The starting design was a 67-residue minibinder with two helices, set against acetylglutamate kinase from Staphylococcaceae. All structures and binding outcomes here are computed predictions, not measurements.

Target sequence: MNYIVIKIGGSTLTELHETTIDDIAQLKQQDLHPIIIHGGGPFINQALEQQGVDSLFEDGLRVTTDEVMSITSQILIGKVNPQLVSKMNDENIQSIGLNGIDAKLFDVEPLNEKYGYVGEPININTAVIDHLTEEYIPVIASIGRHKTSRHLYNINADTLAYKIAQTLNAPIYLLSDIPGVMIDNKVKATLNSEHIKNYIEQEQIYGGMIPKVQDAISAIEYGCQKVVIAAGNEAHVVERIRTGKGIGTTIVL

Starting binder: SRRRLNRAERRARYNREEAALVAEQFAKRRAIKASPGLSGAEKKDRLRRLLDRYLRIFRTLLGRAGY

Folding the sequences together gives this model.
Amino acid sequence: MNYIVIKIGGSTLTELHETTIDDIAQLKQQDLHPIIIHGGGPFINQALEQQGVDSLFEDGLRVTTDEVMSITSQILIGKVNPQLVSKMNDENIQSIGLNGIDAKLFDVEPLNEKYGYVGEPININTAVIDHLTEEYIPVIASIGRHKTSRHLYNINADTLAYKIAQTLNAPIYLLSDIPGVMIDNKVKATLNSEHIKNYIEQEQIYGGMIPKVQDAISAIEYGCQKVVIAAGNEAHVVERIRTGKGIGTTIVL
Amino acid sequence: SRRRLNRAERRARYNREEAALVAEQFAKRRAIKASPGLSGAEKKDRLRRLLDRYLRIFRTLLGRAGY
């Protein structure tokens, strides 16, 4: 199976360029099997603020309480996922909305009890993915269930996308408002593990970009083919990545 | 209820929050490196734990911003 994992950042979902959905539909016609992963951070934040839910923090990390998890699941499963699926189906494709619970697609292990209902995906059900991608484009929200407690857990969408891609030996396209890895205000076309190590030591890769590039290298070491970071609001971004037409940052070993 | 932030305003909020966290991380890193009572091995271990903590913080910040 020629899988392509495409993660769409929450910041991009409402302003996704229409050519991106067209490009995803064209992958099926080329015997490629796209799998869409999404989060919903901005939508969840807006809902929390509108409902007056204050954030609790532990060690600098937001605690996902029962109330936060309830709102998170309502937004991701009940709003963001169906809206994306509906939008994709307007482009004459058959997409199907899923999360980790559906068909036991994956389980969740808690990250740490002190952070509440946030965890990491385990046990990716590749048989379900293989079956669904014969007919459909899966659109997967970053929520799953801890098997023993049966509670719902929120998952970092990049982490879920990496786990699926490494399990399937697939490339991953990370689409968001981030155009790529920027060094001196220029997007670097290609980075390998040595470049990344040196740029981190030189403090030219810092902040949020550090986990992005380090997790990408780890995912490739564990089976992902490559990682591409690109802006999701660019015209034909998926086609340009697929055909090597010079967009975003490609990360390789 | 708060007014919805546009794309540029969301980016600016992320950049401010990221910059503050980066400054905090770098200050803590410099303090560990400058500690006169720590061995090289102790410094390495504390620097590793500091990095691990801030990686988790930055992953959370990215998720909230939708990046």

From the binder's first helix, Arg7 formed salt bridges with target Glu15 and Asp177, and Glu18 hydrogen-bonded to the backbone of target Gly208. The second helix laid Leu55, Phe58 and Leu62 across the target stretch from Gly207 to Lys212, and the tail reached target Ser11. Each candidate was compared with the best design so far, called the template. Residues belong to the binder unless marked as the target's.

## Candidate 1: positions 14 and 65

This candidate had asparagine in place of Tyr14 and glutamine in place of Ala65. Tyr14 had grazed target Gly208, and Ala65 target Ser11 and Pro42.

The pair was predicted to make the design bind far worse and was dropped. No reliable pose emerged, so the contacts could not explain the loss or assign it to either mutation.

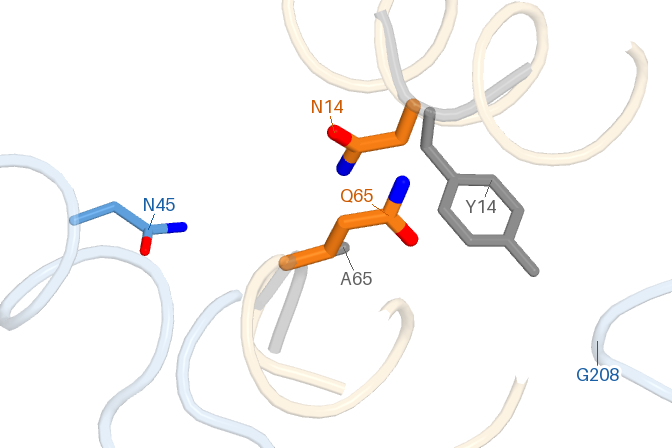
Asparagine in place of Tyr14 and glutamine in place of Ala65, overlaid on the template's pose near target Asn45 and Gly208, with old side chains gray, new ones orange and target residues blue. In every panel, a dashed line is a polar contact in that particular model; a bond that most other predictions lack is treated as absent in the text.

## Candidate 2: position 65

The sole mutation was phenylalanine in place of Ala65, which sat at the end of the second helix, just touching target Ser11 and Pro42.

The model suggested higher affinity than before, and this became the template. Phe65 itself still only brushed those residues. Elsewhere, Arg10 settled against target Ser11, Arg59 met target Asn156, and Arg11 gained a salt bridge to target Asp177. The ring may have helped indirectly, by adjusting how the binder sat.

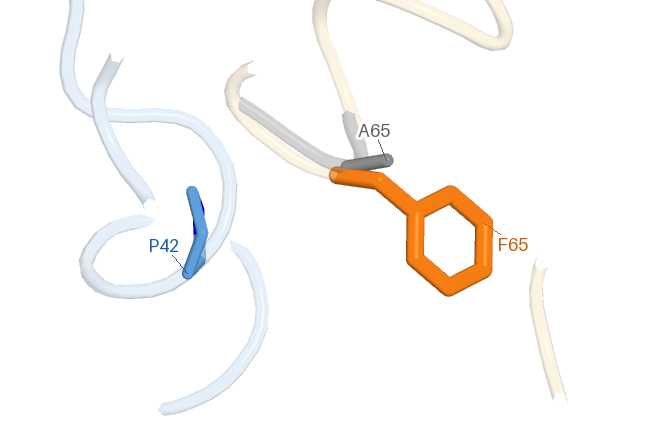
Phenylalanine in place of Ala65, beside target Pro42.

## Candidate 3: position 18

Next came isoleucine in place of Glu18, which had rested on target Gly207 and hydrogen-bonded to the backbone of target Gly208.

Introduced into the template, it produced a large loss in predicted binding and was not kept. The binder could not be placed with confidence. Isoleucine's side chain cannot accept a hydrogen bond, so it plausibly left the target backbone without a needed partner.

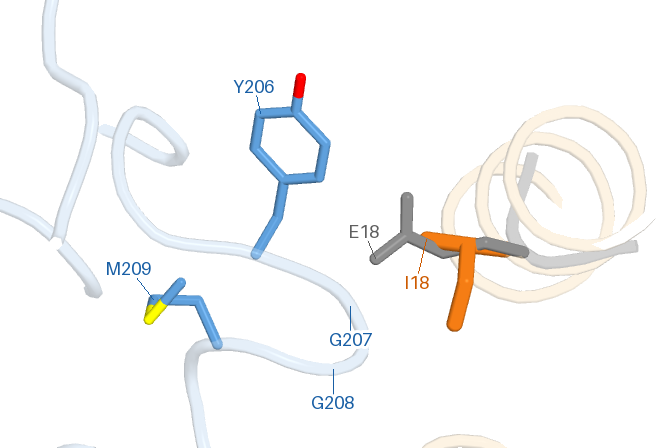
Isoleucine in place of Glu18, overlaid on the template's pose near target Tyr206, Gly207, Gly208 and Met209.

## Candidate 4: positions 7 and 55

Tyrosine in place of Arg7 was paired with valine in place of Leu55. Arg7 had formed salt bridges with target Glu15 and Asp177, while Leu55 lay against target Ile210, Pro211 and Gln214.

Together they made the design bind better in the model, and both entered the template. Tyr7 lay against target Ser11 and Glu15, whereas the shorter Val55 scarcely reached leucine's partners. Arg10 and Gly66 lost contacts with target Ser11, as did Arg64 with target Arg62. The ring's broad face may have suited this surface, but the contacts did not clearly explain the gain, and neither mutation could be credited alone.

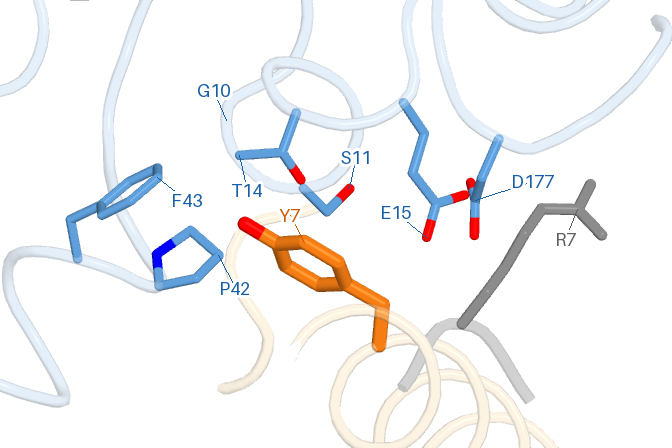
Tyrosine in place of Arg7, with target residues including Ser11, Glu15 and Asp177.

## Candidate 5: positions 26 and 67

This candidate carried arginine in place of Phe26 and isoleucine in place of Tyr67. Phe26 had leaned on target Glu203 and Tyr206. Tyr67 had touched target Ser11 and made a backbone hydrogen bond to target Lys212.

Modelled affinity stayed about where it was, and the template stood. Arg26 formed a salt bridge with target Glu203 and hydrogen-bonded to its backbone, and Thr60 bonded to the backbone of target Gly60, but Ile67 merely grazed target Lys212. Gains and losses may have cancelled.

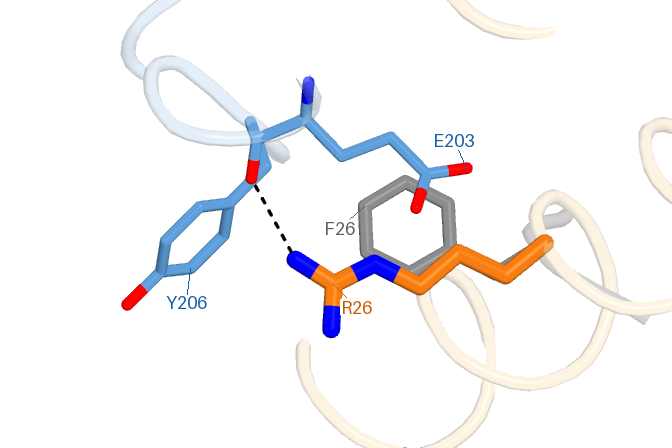
Arginine in place of Phe26, beside target Glu203 and Tyr206.

## Candidate 6: positions 4 and 64

The mutations were aspartate in place of Arg4, a loop residue with no lasting target contact, and proline in place of Arg64, which had rested on target Phe57 and hydrogen-bonded through its backbone to target Asn45.

In the template, they produced a loss in predicted binding and were discarded. Asp4 found no steady partner, and Pro64 kept arginine's contacts. Among other shifts, Arg10 traded target Pro42 for a salt bridge with target Glu49, and Leu62 left target Lys212. Proline may have strained the helix, or aspartate may have suited the acidic surroundings poorly.

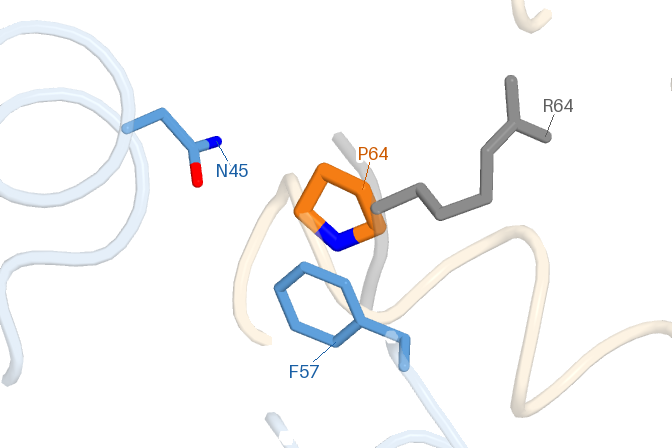
Proline in place of Arg64, beside target Asn45 and Phe57.

## Candidate 7: positions 7 and 64

Proline in place of Tyr7 came with glutamate in place of Arg64. Tyr7 had contacted target Ser11 and Glu15, and Arg64 target Asn45 and Phe57.

The design was predicted to bind much as before, so neither was adopted. Pro7 retained contact with target Glu15. Glu64 kept the backbone bond to target Asn45 and formed a salt bridge with target Arg62. That charge pairing may have offset the loss of the ring.

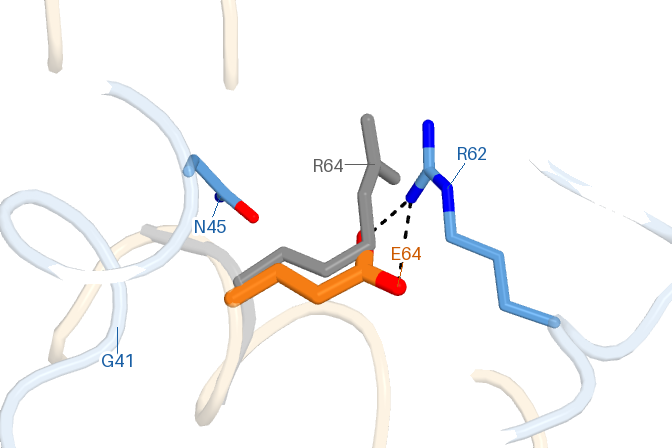
Glutamate in place of Arg64 near target Gly41, Asn45 and Arg62, with the old binder overlaid on the new pose.

## Candidate 8: position 18

Here aspartate stood in place of Glu18, the partner of target Gly207 and Gly208.

The model left affinity roughly where it was, and Glu18 stayed. Though shorter, Asp18 preserved both the packing and the hydrogen bond, while Tyr67 lost touch with target Ser11. Read beside the isoleucine result, this suggested that accepting a hydrogen bond mattered more than exact length.

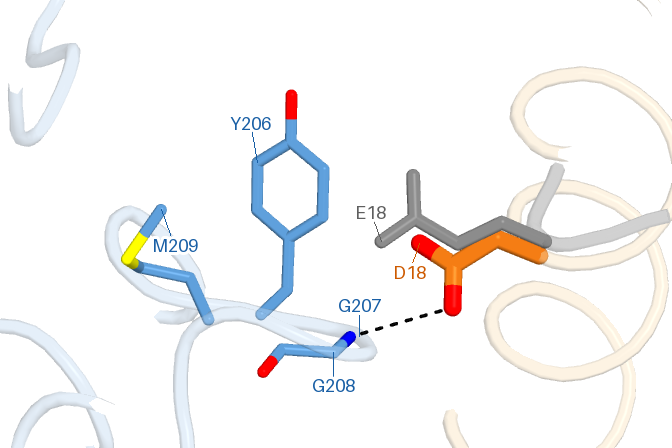
Aspartate in place of Glu18, beside target Tyr206, Gly207, Gly208 and Met209.

## Candidate 9: positions 2 and 3

The opening loop received isoleucine in place of Arg2 and alanine in place of Arg3. Arg2 had lacked a steady partner, and Arg3 had sat near the similarly charged target Lys79.

Added to the template, the pair produced a gain in predicted binding and was carried forward. Ile2 brushed target Asn45, and Ala3 nestled against target Asn45 and Glu49. That glutamate also gained a hydrogen bond from Ser1 and a salt bridge from Arg4, while Tyr7 hydrogen-bonded to target Asp177. Less repulsion and bulk probably let the loop settle, though the mutations were not tested separately.

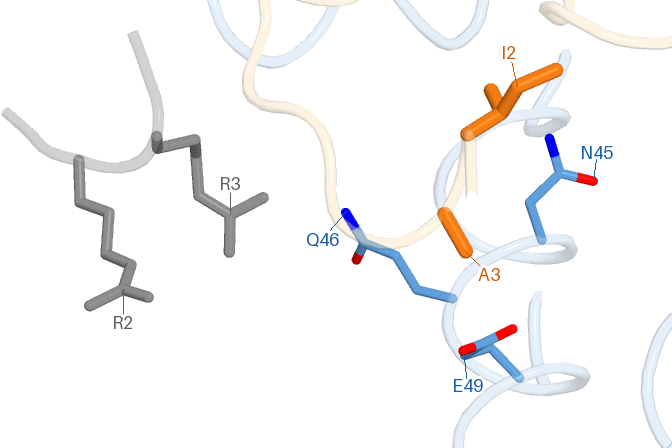
Isoleucine in place of Arg2 and alanine in place of Arg3 near target Asn45, Gln46 and Glu49, with the old binder overlaid on the new pose.

## Candidate 10: position 55

Alanine went in place of Val55, which had lightly touched target Ile210, Pro211 and Gln214.

This made no appreciable difference to computed binding, and valine remained. Ala55 made the same glancing contacts, although Arg10 lost a hydrogen bond to target Ser11. Bulk at this position appeared dispensable.

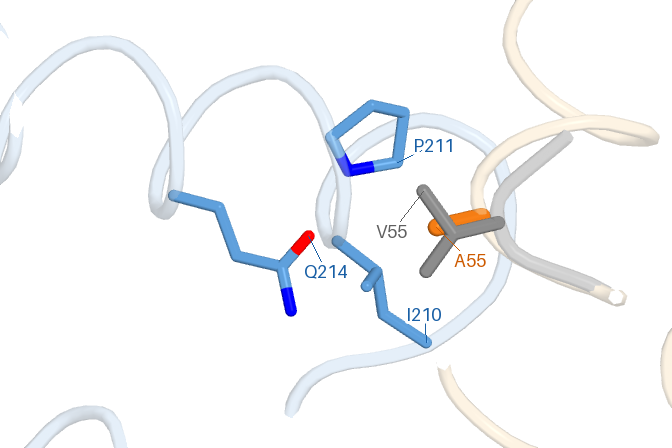
Alanine in place of Val55, beside target Ile210, Pro211 and Gln214.

## Candidate 11: positions 6 and 64

Threonine in place of Asn6 accompanied glutamate in place of Arg64. Asn6 had made no consistent target contact, whereas Arg64 had engaged target Asn45 and Phe57.

The model suggested lower affinity than before, and the template was retained. The pose shifted: Glu64 only skimmed the target, forming no salt bridge with target Arg62, and Ser1 and Ala3 left target Glu49. Thr6 remained unpartnered. Since Glu64 had been tolerated in candidate 7, the loss may have reflected the threonine or a poor fit with the revised opening loop.

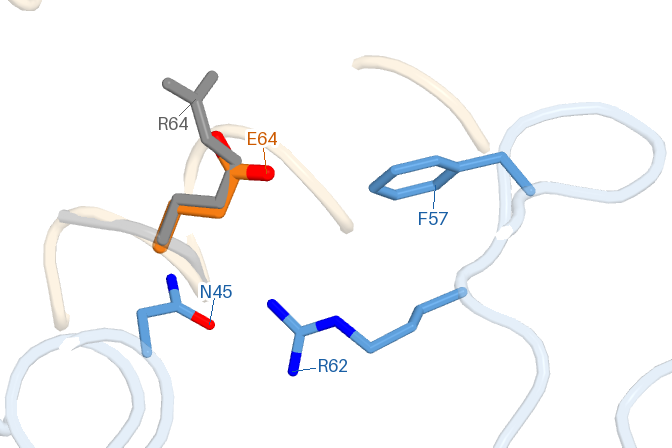
Glutamate in place of Arg64 near target Asn45, Phe57 and Arg62, with the old binder overlaid on the new pose.

## Candidate 12: position 7

Arginine in place of Tyr7 restored the starting residue. The tyrosine had lain against target Ser11, Glu15 and Asp177, hydrogen-bonding to the last.

Introduced into the template, it produced essentially no net change in predicted binding, so Tyr7 stayed. Arg7 touched target Glu15 without recovering its original salt bridges. The position seemed permissive, which cautioned against crediting tyrosine alone for candidate 4.

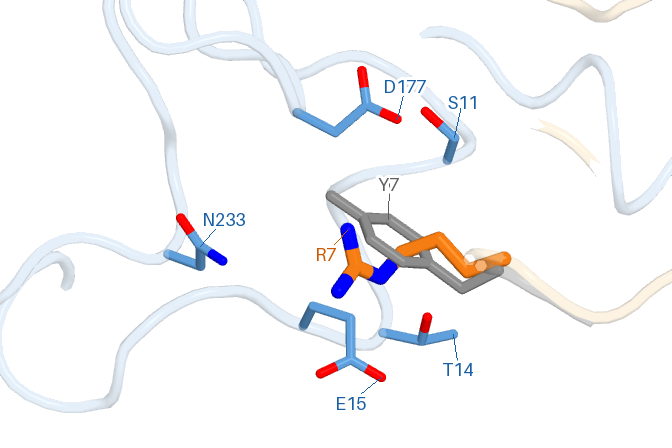
Arginine in place of Tyr7, with target Ser11, Thr14, Glu15, Asp177 and Asn233.

## Candidate 13: position 58

Lysine was put in place of Phe58, whose ring had covered target Gly207, Gly208 and Pro211.

The mutation was predicted to make the design bind far worse and was rejected. The binder adopted a different pose, with Lys58 hydrogen-bonded to target Asn123. Glycines and proline offer a surface that a flat ring can approach closely, and a flexible, charged side chain probably could not anchor there.

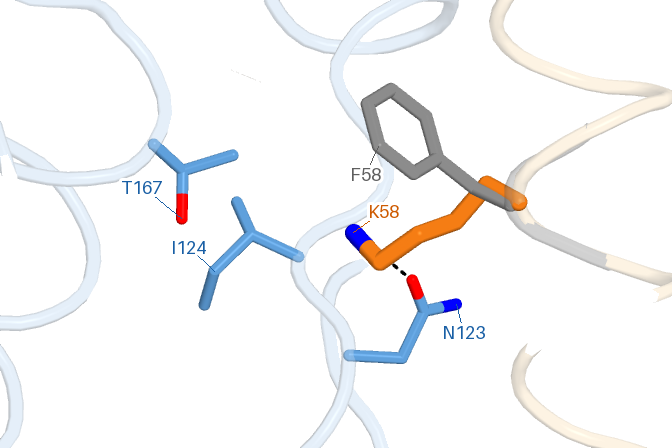
Lysine in place of Phe58 near target Asn123, Ile124 and Thr167, with the old binder overlaid on the new pose.

## Candidate 14: position 60

This candidate had serine in place of Thr60, which had hydrogen-bonded to the backbone of target Gly60.

Modelled affinity remained about the same, and threonine was kept. Ser60 only grazed target Phe57 and Gly60, so the lost hydrogen bond had probably contributed little.

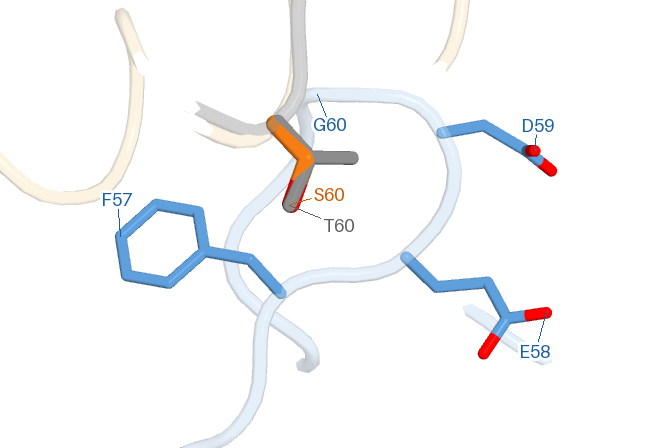
Serine in place of Thr60, beside target Phe57, Glu58, Asp59 and Gly60.

## Candidate 15: positions 22 and 67

Leucine in place of Val22 was combined with phenylalanine in place of Tyr67. Val22 had rested on target Tyr206, and Tyr67 had contacted target Ser11 and Lys212.

Placed in the template, they produced a large loss in predicted binding and were set aside. Both new residues kept the old contacts, and Phe67 also reached target Asp177, but Arg29 and Lys33 lost their salt bridges to target Glu201. The larger leucine may have nudged the first helix away, or the tyrosine hydroxyl may have mattered, although candidate 5 had tolerated its removal. Neither mutation was isolated.

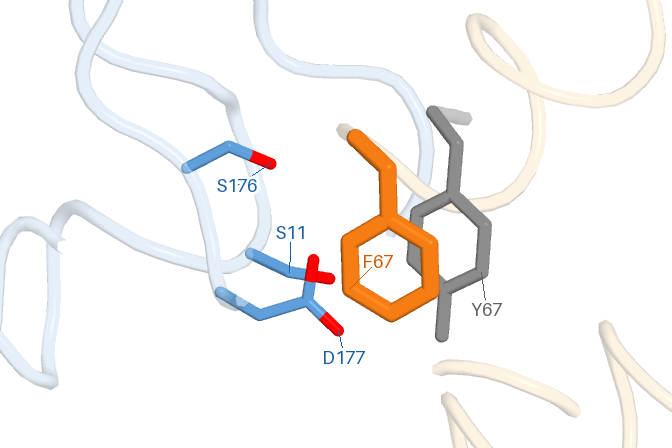
Phenylalanine in place of Tyr67, beside target Ser11, Ser176 and Asp177.

## The design and its target

Candidate 9 was the best overall, with far better predicted binding than the start. It carried isoleucine in place of Arg2, alanine in place of Arg3, tyrosine in place of Arg7, valine in place of Leu55 and phenylalanine in place of Ala65.

Final binder: SIARLNYAERRARYNREEAALVAEQFAKRRAIKASPGLSGAEKKDRLRRLLDRYVRIFRTLLGRFGY

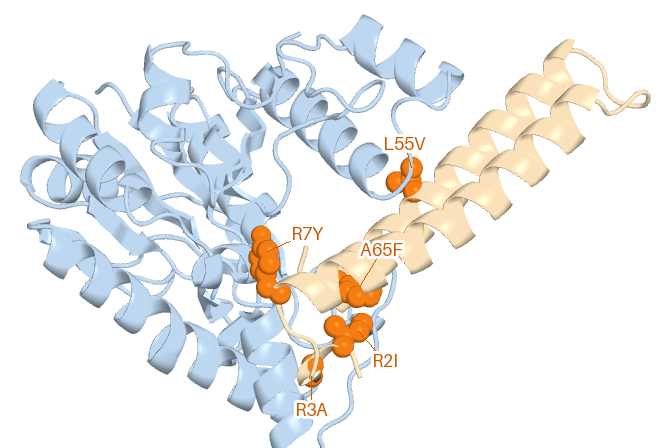
The final complex, with the target pale blue, the binder pale orange and side chains that differ from the start shown as orange spheres.

Most clearly, the predictions favored a grip on the target around Gly207, Gly208 and Pro211, with an aromatic ring at binder position 58 and a carboxylate at 18. They also favored phenylalanine over alanine at 65, and a less positive, less bulky pair at 2 and 3 near target Asn45 and Glu49. Basic residues at 29 and 33 facing target Glu201 looked worth preserving, though they were never mutated. Positions 7, 55 and 60 tolerated change.

The changes to avoid were a hydrophobic residue such as isoleucine at 18 and a charged one such as lysine at 58. The predictions also disfavored Asn14 with Gln65, Leu22 with Phe67 and, less strongly, Asp4 with Pro64 and Thr6 with Glu64, each judged only as a pair.